# Nanobody edits against a MarR family transcriptional regulator

This site poses a problem of mixed chemistry. Arginines, lysine, aspartates and glutamates lie across helices, loops and strands, with only scattered nonpolar side chains among them. A binder has to cover that surface while offering polar groups something in return for the water they lose.

The target is a DNA-binding MarR family regulator from Pseudomonadota: MTDSIGFLLNDTARLYRRTLDGMLRDLGMTSLQWRTVARLNREPGMRQSELADLLEVEPITLSRMIDRLADSGMVCRKPDPNDRRAWNLYLTDKTDGLIRQLEAEARRVEDHAFAGLSQDERHVLAGLVERVRANLSRKEAVDA

The starting nanobody is: EVQLVESGGGLVQAGGSLRLSCVASGIILDDKRRAWYRQPPGNERDWVATIYDDDTYYADSVKGRFTVSRDNAKNTLYLQMNSLEPEDTATYYCWDNKHRIWGQGTLVTVSS

A model of the two together, with the target as the first chain:
Amino acid sequence: MTDSIGFLLNDTARLYRRTLDGMLRDLGMTSLQWRTVARLNREPGMRQSELADLLEVEPITLSRMIDRLADSGMVCRKPDPNDRRAWNLYLTDKTDGLIRQLEAEARRVEDHAFAGLSQDERHVLAGLVERVRANLSRKEAVDA
Amino acid sequence: EVQLVESGGGLVQAGGSLRLSCVASGIILDDKRRAWYRQPPGNERDWVATIYDDDTYYADSVKGRFTVSRDNAKNTLYLQMNSLEPEDTATYYCWDNKHRIWGQGTLVTVSS
Repeated sequence: MTDSIGFLLNDTARLYRRTLDGMLRDLGMTSLQWRTVARLNREPGMRQSELADLLEVEPITLSRMIDRLADSGMVCRKPDPNDRRAWNLYLTDKTDGLIRQLEAEARRVEDHAFAGLSQDERHVLAGLVERVRANLSRKEAVDA
Repeated sequence: EVQLVESGGGLVQAGGSLRLSCVASGIILDDKRRAWYRQPPGNERDWVATIYDDDTYYADSVKGRFTVSRDNAKNTLYLQMNSLEPEDTATYYCWDNKHRIWGQGTLVTVSS
């Protein structure tokens, strides 16, 4: 018998995350720190509440991280133009050093994890994983 | 003094393509982080794509169809939009992260 695709996907994601966290811990980075910076680097302007939801952490935990990043000048808060009670979050140039560290470790993990896969195999894998992620992101699929 | 000006918007049929440009004046676009946003009529401004140095990121709704790029010699940021859908109808804005400024926007209308 072989493990299900669902088990393999979940266990792979766990191992991938653990490997990256281990490497970043050696550089003095917390999991929340790197995940916060990586997400805001990808998607500038997220609301703080949406970011907490995405990162699956308590709002107060993220709020404390954002306060520290803002105090150090790494994050900038801007009022949401459509909701004066909401703040959009942006990285500043002071995050460039941290982002370079993130990119270096991300490359090392990718080189390790995908060793032996061709470029064609990596392309196919990425496409398939994106389709699965899209299915899981739709709330109707869960509620149906 | 520092301004971002978007252009290249217009009316296009579903399935078509457009290339948006964002030209900066008063600065050189040597900042690593630039982004495109869009605001559909009557809705909030949504993130579309980010370029950071050599890395690009896309919202799920445009991934595989849109490409962000830049030409530093021309001080210009681009958004190539392919396989356009009516849901892509919006005013498109470029964002310069270093100066934290928006452009004026260019309207894209995709007809069914």

All structures and changes in binding here are computed by a structure prediction model, not measured. Residues are numbered sequentially along each chain, without an antibody numbering scheme. Each candidate edits the baseline, the best nanobody so far, and is compared with it.

## CDR3 and the strand at target Leu91

The first candidate is Arg33Leu/Tyr57Gln/Asn97Glu. In CDR1, Arg33 hydrogen-bonds to target Asn41 and touches Pro44 and Leu91. In CDR2, Tyr57 rests on target Arg42, while in CDR3, Asn97 hydrogen-bonds to the backbone of target Leu91. Predicted affinity decreases sharply, and the baseline stays. The model cannot place this binder reliably, so the new contacts are unknown and no edit can be singled out.

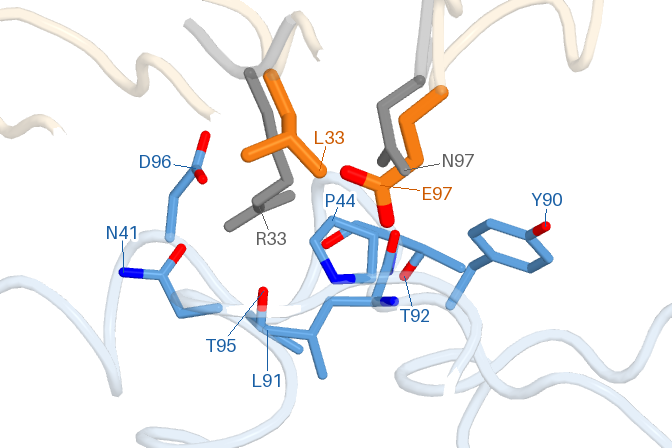
Arg33Leu and Asn97Glu overlaid on the baseline pose near target Asn41, Pro44 and Leu91, with old side chains gray, new ones orange and target residues blue. The close-ups each come from a single predicted structure, whose polar contacts are dashed; the text follows the consensus of the predictions, so the two can differ.

Asn97Gly alone removes the side chain from the position that bonds to target Leu91. The result is a large predicted loss, with no dependable binding arrangement. The amide may anchor CDR3 to the strand, and glycine could also loosen the loop.

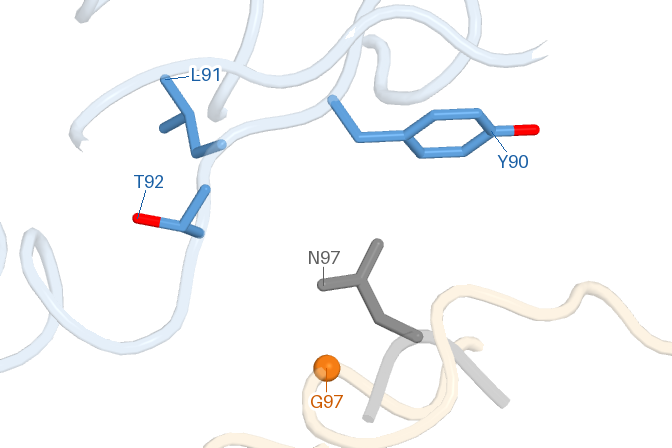
Asn97Gly beside target Tyr90, Leu91 and Thr92.

Asn97Thr offers the same target backbone a hydroxyl in place of the amide. Predicted affinity falls steeply and the placement is uncertain, so Asn97 remains. Polarity alone seems insufficient, perhaps because threonine is shorter and branches next to the main chain.

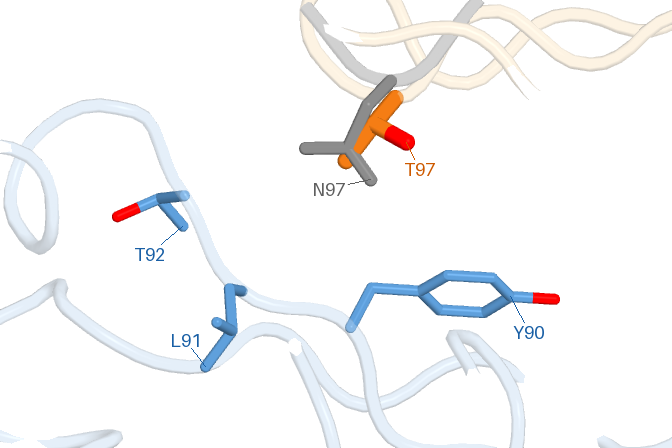
Asn97Thr overlaid on the baseline pose near target Tyr90, Leu91 and Thr92.

## The center and the charged rim

Thr50Leu/Tyr52Arg/Trp95Tyr spans CDR2 and CDR3. Thr50 hydrogen-bonds to the backbone of target Arg42 and touches Pro44. Tyr52 lies against target Asn41 and Ile99 and bonds to Asp96, and Trp95 meets target Tyr90. A large predicted loss rules the candidate out. No trustworthy complex emerges, though losing the threonine hydroxyl and changing both aromatic side chains could each contribute.

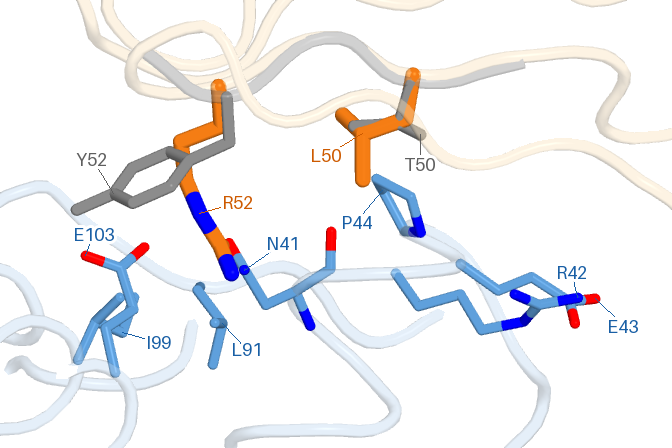
Thr50Leu and Tyr52Arg overlaid on the baseline pose near target Arg42, Pro44 and Ile99.

Arg100Gln edits a CDR3 arginine that touches target Cys76 and sits close to the positive charge of target Lys78. Predicted affinity increases, and this becomes the baseline. Gln100 now lies against Lys78, and elsewhere binder Lys63 is no longer close to target Arg42. Relief of repulsion is the likely reason, since glutamine stays long and polar but has no charge.

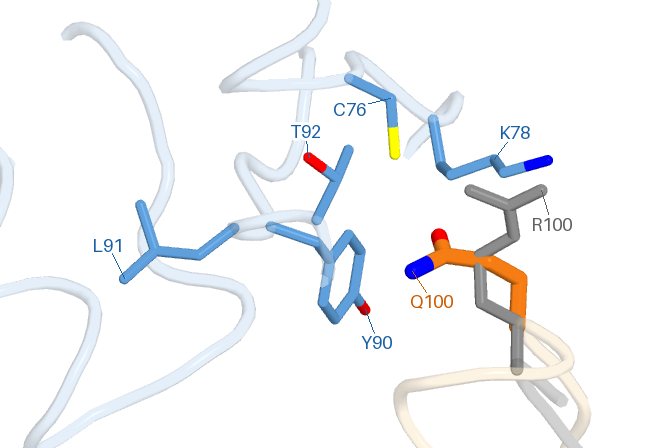
Binder Arg100Gln among target Cys76, Lys78 and Tyr90.

Asp55Met/Tyr57Phe changes CDR2, where Asp55 lies near the like-charged target Glu103 and Tyr57 covers target Arg42. The pair gives a predicted gain and is carried forward. Met55 makes contact with Glu103 and Phe57 stays on Arg42, although binder Asp54 now sits near Glu103 and Tyr52 leaves target Asn41. Trading an acid for a neutral chain plausibly helps, but the two edits are not tested separately.

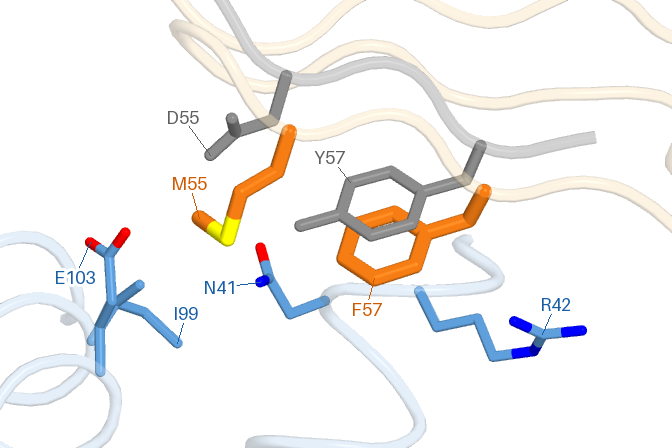
Asp55Met and Tyr57Phe with target Arg42, Ile99 and Glu103.

In Arg33Lys/Tyr52Asp/Phe57Tyr, the outgoing residues are Arg33, which contacts target Asn41, Pro44 and Leu91, Tyr52, which contacts Asp96 and Ile99, and Phe57, which contacts Arg42. Predicted affinity decreases, so the baseline is unchanged. Lys33 keeps only the bond to Asn41, and Tyr57 still covers Arg42. Asp52 gives up the tyrosine's contacts and lies near target Glu103. Thinner packing and a poorly placed acid probably both contribute.

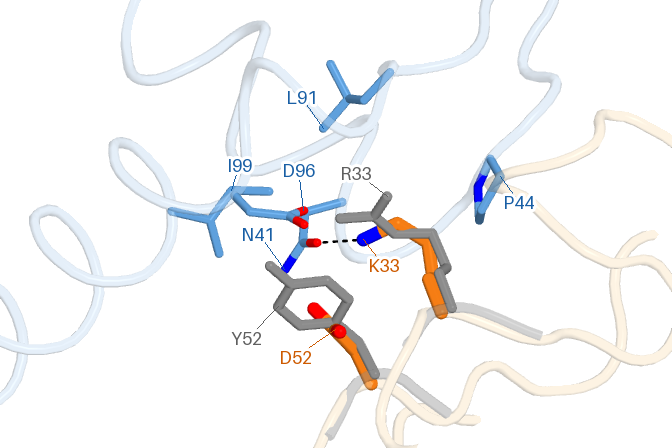
Arg33Lys and Tyr52Asp with target Asn41, Pro44, Asp96 and Ile99.

## Around target Pro44 and Tyr90

Thr50Leu/Trp95Met replaces the threonine bonded to the backbone of target Arg42 and the tryptophan that, in this baseline, touches target Pro44 and Tyr90. There is a large predicted loss, and the candidate is dropped. Its placement is unreliable. Leucine has no side-chain hydrogen bond to offer and methionine lacks the broad ring, so either could be responsible.

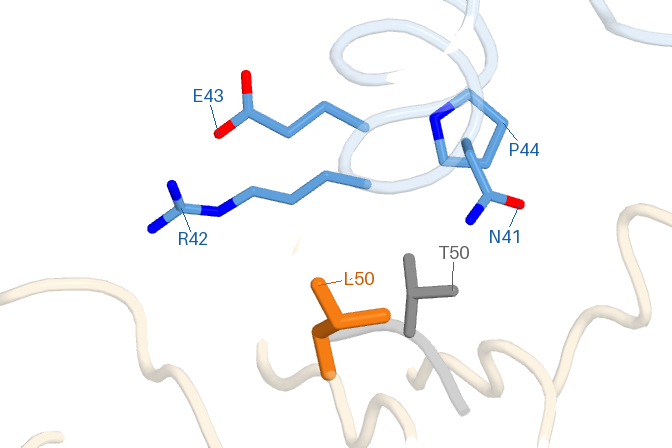
Thr50Leu beside target Asn41, Arg42, Glu43 and Pro44.

Asn97Trp puts a large aromatic side chain where the amide bonds to target Leu91. Predicted affinity drops heavily, and the model finds no convincing fit. With glycine, threonine and tryptophan each unfavorable alone, the position appears to depend on asparagine's particular reach and bonding geometry.

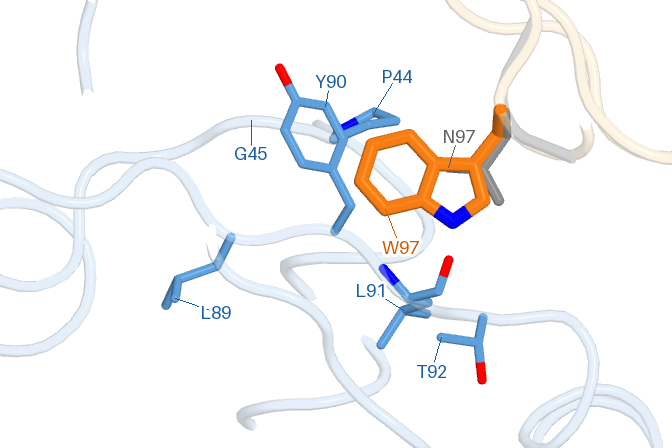
Asn97Trp overlaid on the baseline pose near target Pro44, Tyr90 and Leu91.

The next candidate is Phe57Leu/Lys98Ile/Gln100Tyr. Phe57 rests on target Arg42, while in CDR3, Lys98 touches target Asp93 and Gln100 touches Lys78 and Tyr90. The predicted loss is large and the baseline holds. There is no reliable structure to explain it, though the edits remove a ring from the arginine and a positive charge from beside the aspartate.

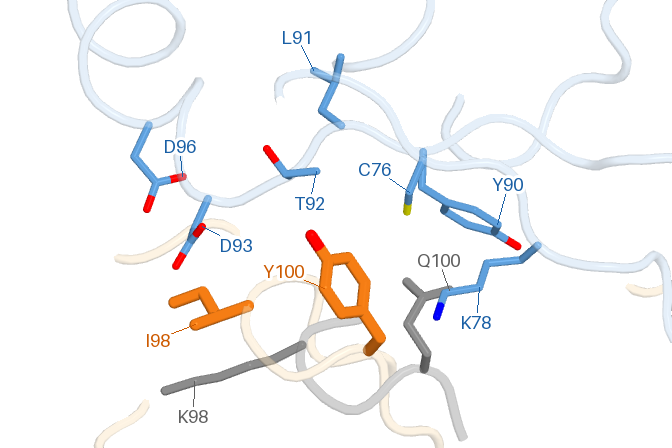
Lys98Ile and Gln100Tyr near target Lys78, Tyr90 and Asp93.

Thr50Trp/Tyr58Glu/Lys98Arg alters Thr50, which meets target Arg42 and Pro44, Tyr58, whose backbone bonds to Arg42, and Lys98, which lies against target Asp93. Predicted affinity decreases greatly, and none of the edits is kept. The binder's position is uncertain. Crowding by tryptophan in a threonine's space is one possibility, but the combination leaves the cause open.

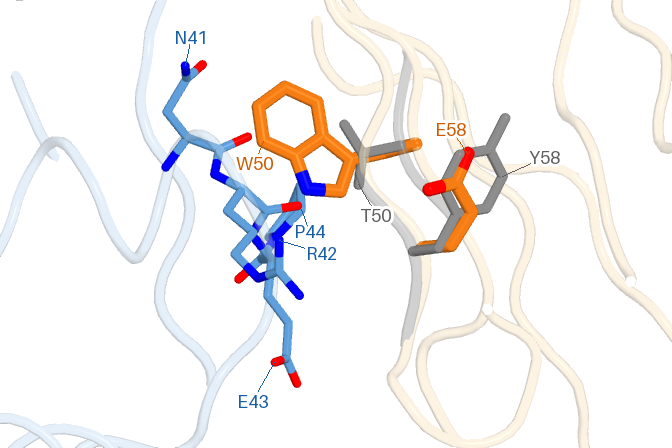
Thr50Trp and Tyr58Glu overlaid on the baseline pose near target Arg42, Glu43 and Pro44.

## CDR2 and the target's helices

Asp54Ser/Phe57Asp removes an acid close to target Glu103 and places one where the ring covers target Arg42. The outcome is a large predicted loss, leaving the baseline in place. Ser54 makes no consistent contact, while Asp57 touches Arg42 and forms a salt bridge with it. An exposed salt bridge competes with water and may be worth less than a ring laid along the arginine, although the serine's share is unknown.

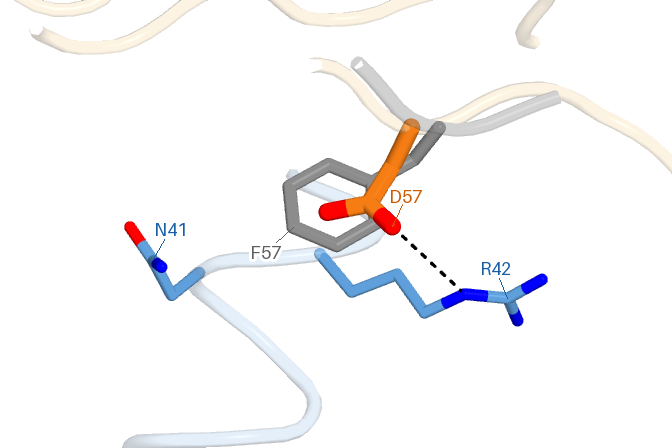
Phe57Asp beside target Asn41 and Arg42.

Thr50Phe/Asp54Tyr introduces rings at the threonine that meets target Arg42 and Pro44 and at the aspartate near target Glu103. Predicted affinity is far lower, with no well-defined complex, and the pair is discarded. Any relief of repulsion at position 54 may be outweighed by the added bulk or the missing hydroxyl at 50.

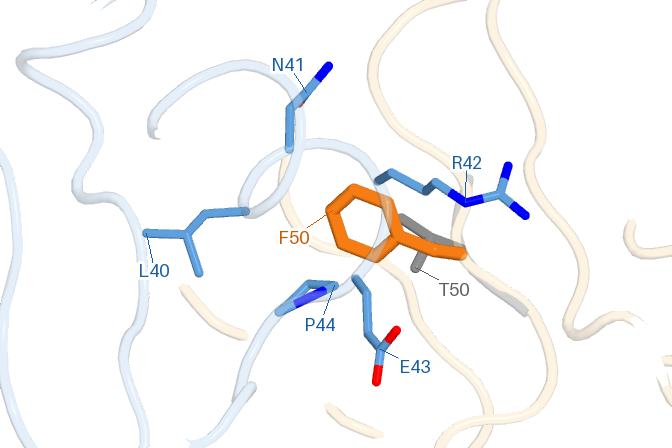
Thr50Phe overlaid on the baseline pose near target Asn41, Arg42 and Pro44.

Tyr52Leu replaces the residue that bonds to target Asp96 and touches Ile99. This single edit brings a large predicted loss and is not kept. Leu52 still reaches Ile99 but leaves Asp96, and a new hydrogen bond from binder Gln100 to target Lys78 does not compensate. The cost could come from the missing hydroxyl, the missing ring, or both.

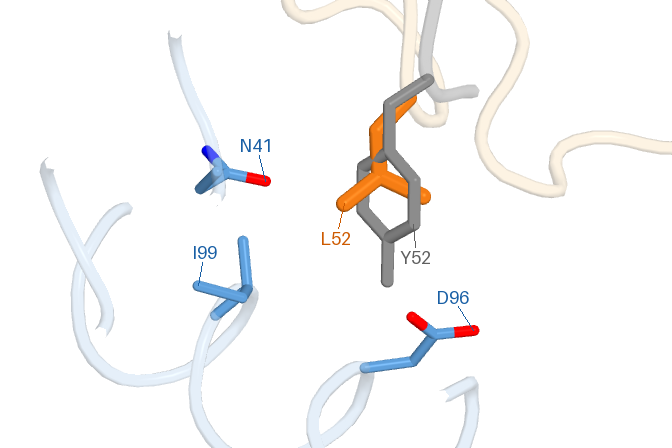
Tyr52Leu with target Asn41, Asp96 and Ile99.

Phe57Ile swaps the ring over target Arg42 for a branched hydrocarbon. Predicted affinity decreases steeply and the docking becomes unreliable, so Phe57 stays. Because the edit stands alone, it suggests that hydrophobicity is not enough. A flat aromatic face can stack on arginine's charged end in a way that isoleucine cannot.

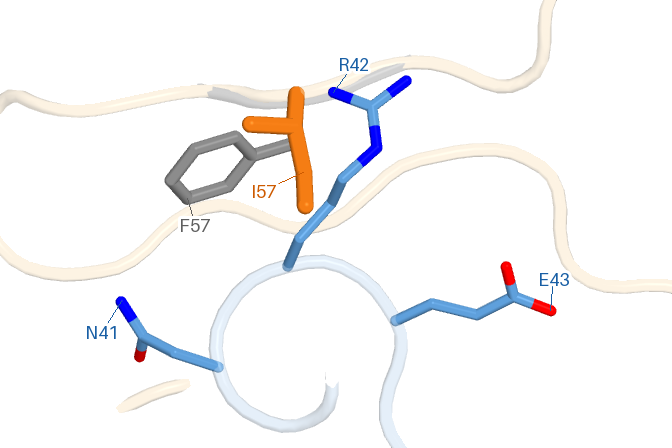
Phe57Ile overlaid on the baseline pose near target Asn41, Arg42 and Glu43.

Tyr52Phe/Tyr58Asn/Lys98Ser edits the tyrosine at target Asp96 and Ile99, the residue whose backbone bonds to target Arg42, and the lysine against target Asp93. Predicted affinity increases, and all three edits enter the baseline. Phe52 lies against target Asp96, Ile99 and Arg100, Asn58 keeps the backbone bond, and Ser98 hydrogen-bonds to Asp93. Binder Arg33 gains a salt bridge to Asp96, while binder Lys32 and Met55 reach Asp93 and Ile99, respectively.

No single edit can take the credit. Still, the hydroxyl at 52 is dispensable in this combination, perhaps because Arg33 takes over as the partner of Asp96. That points to the ring as what leucine lacks.

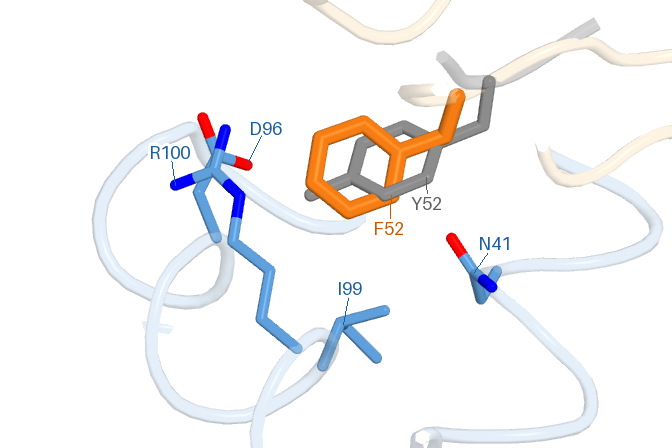
Tyr52Phe with target Asn41, Asp96, Ile99 and Arg100.

Thr50Arg/Phe57Tyr changes the threonine at target Arg42 and Pro44 and the ring that now touches both Asn41 and Arg42. A predicted loss follows, and the baseline stands. Arg50 bonds to the backbone of Asn41 instead of Arg42 and touches Asn41 and Pro44, while Tyr57 contacts only Arg42. Binder Asn58 loses its backbone bond, Arg33 leaves Pro44 and Met55 leaves Ile99. The long arginine seems to be accommodated at its neighbors' expense, though the tyrosine may contribute.

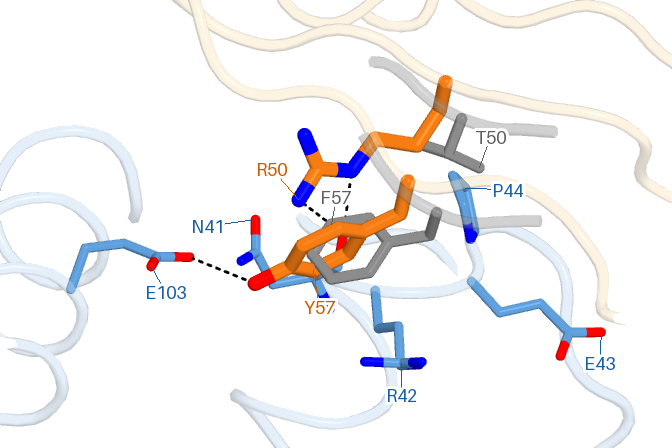
Thr50Arg and Phe57Tyr around target Asn41, Arg42 and Pro44.

Arg33Thr/Thr50Asp/Phe57Trp replaces the arginine that contacts target Asn41, Pro44, Leu91 and Asp96, the threonine at Arg42 and Pro44, and the ring over Asn41 and Arg42. The predicted loss is large, and the candidate is set aside. No credible placement is found. Threonine is probably too short to stand in for Arg33, and aspartate is a poor donor to a backbone carbonyl, but neither effect is isolated.

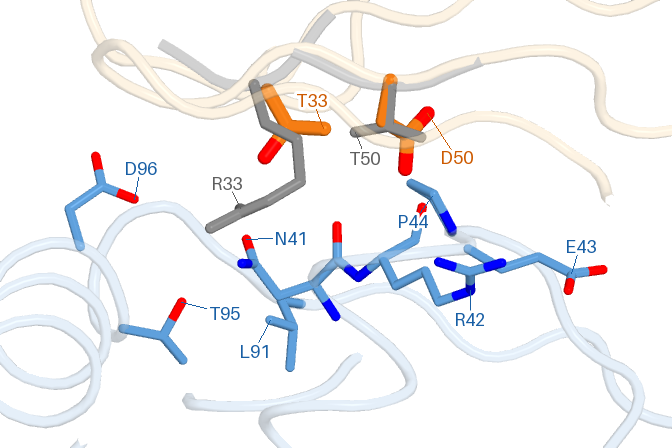
Arg33Thr and Thr50Asp overlaid on the baseline pose near target Asn41, Arg42, Pro44 and Asp96.

## The whole interface

The best design carries Tyr52Phe/Asp55Met/Tyr57Phe/Tyr58Asn/Lys98Ser/Arg100Gln. Its predicted affinity is far above that of the starting nanobody, and its interface is modelled with confidence.

Its sequence is: EVQLVESGGGLVQAGGSLRLSCVASGIILDDKRRAWYRQPPGNERDWVATIFDDMTFNADSVKGRFTVSRDNAKNTLYLQMNSLEPEDTATYYCWDNSHQIWGQGTLVTVSS

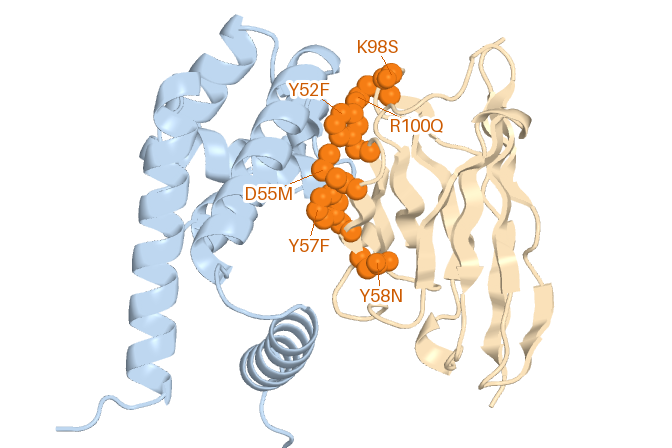
The final complex, with the target pale blue, the binder pale orange and side chains that differ from the start shown as orange spheres.

The predictions favor a binder that hydrogen-bonds to the target's backbone, with Asn97 at target Leu91 and Thr50 and the main chain of residue 58 at target Arg42. The evidence is most direct for Asn97. Every candidate that replaces Thr50 shows a predicted loss, but always alongside other edits. The same caveat applies to binder Arg33, which spans target Asn41, Pro44, Leu91 and Asp96, and to binder Trp95 on target Tyr90. In the framework, Tyr37 bonds to the backbone of target Pro44, Trp47 lies against Arg42 and Glu43, and Glu44, Asp60 and Lys63 pair with target Arg47, Arg133 and Glu130, respectively. None of these framework residues is tested by an edit.

Around these anchors, the predictions favor aromatic rings at binder positions 52 and 57, over target Ile99 and Arg42, with phenylalanine at both in the best design. At the rim they favor neutral side chains: Gln100 by target Lys78 and, less certainly, Met55 by Glu103 and Ser98 by Asp93. They argue against like charges facing each other, aliphatic or acidic substitutes for the rings, and side chains at 50 or 97 that cannot reproduce the original backbone bonds.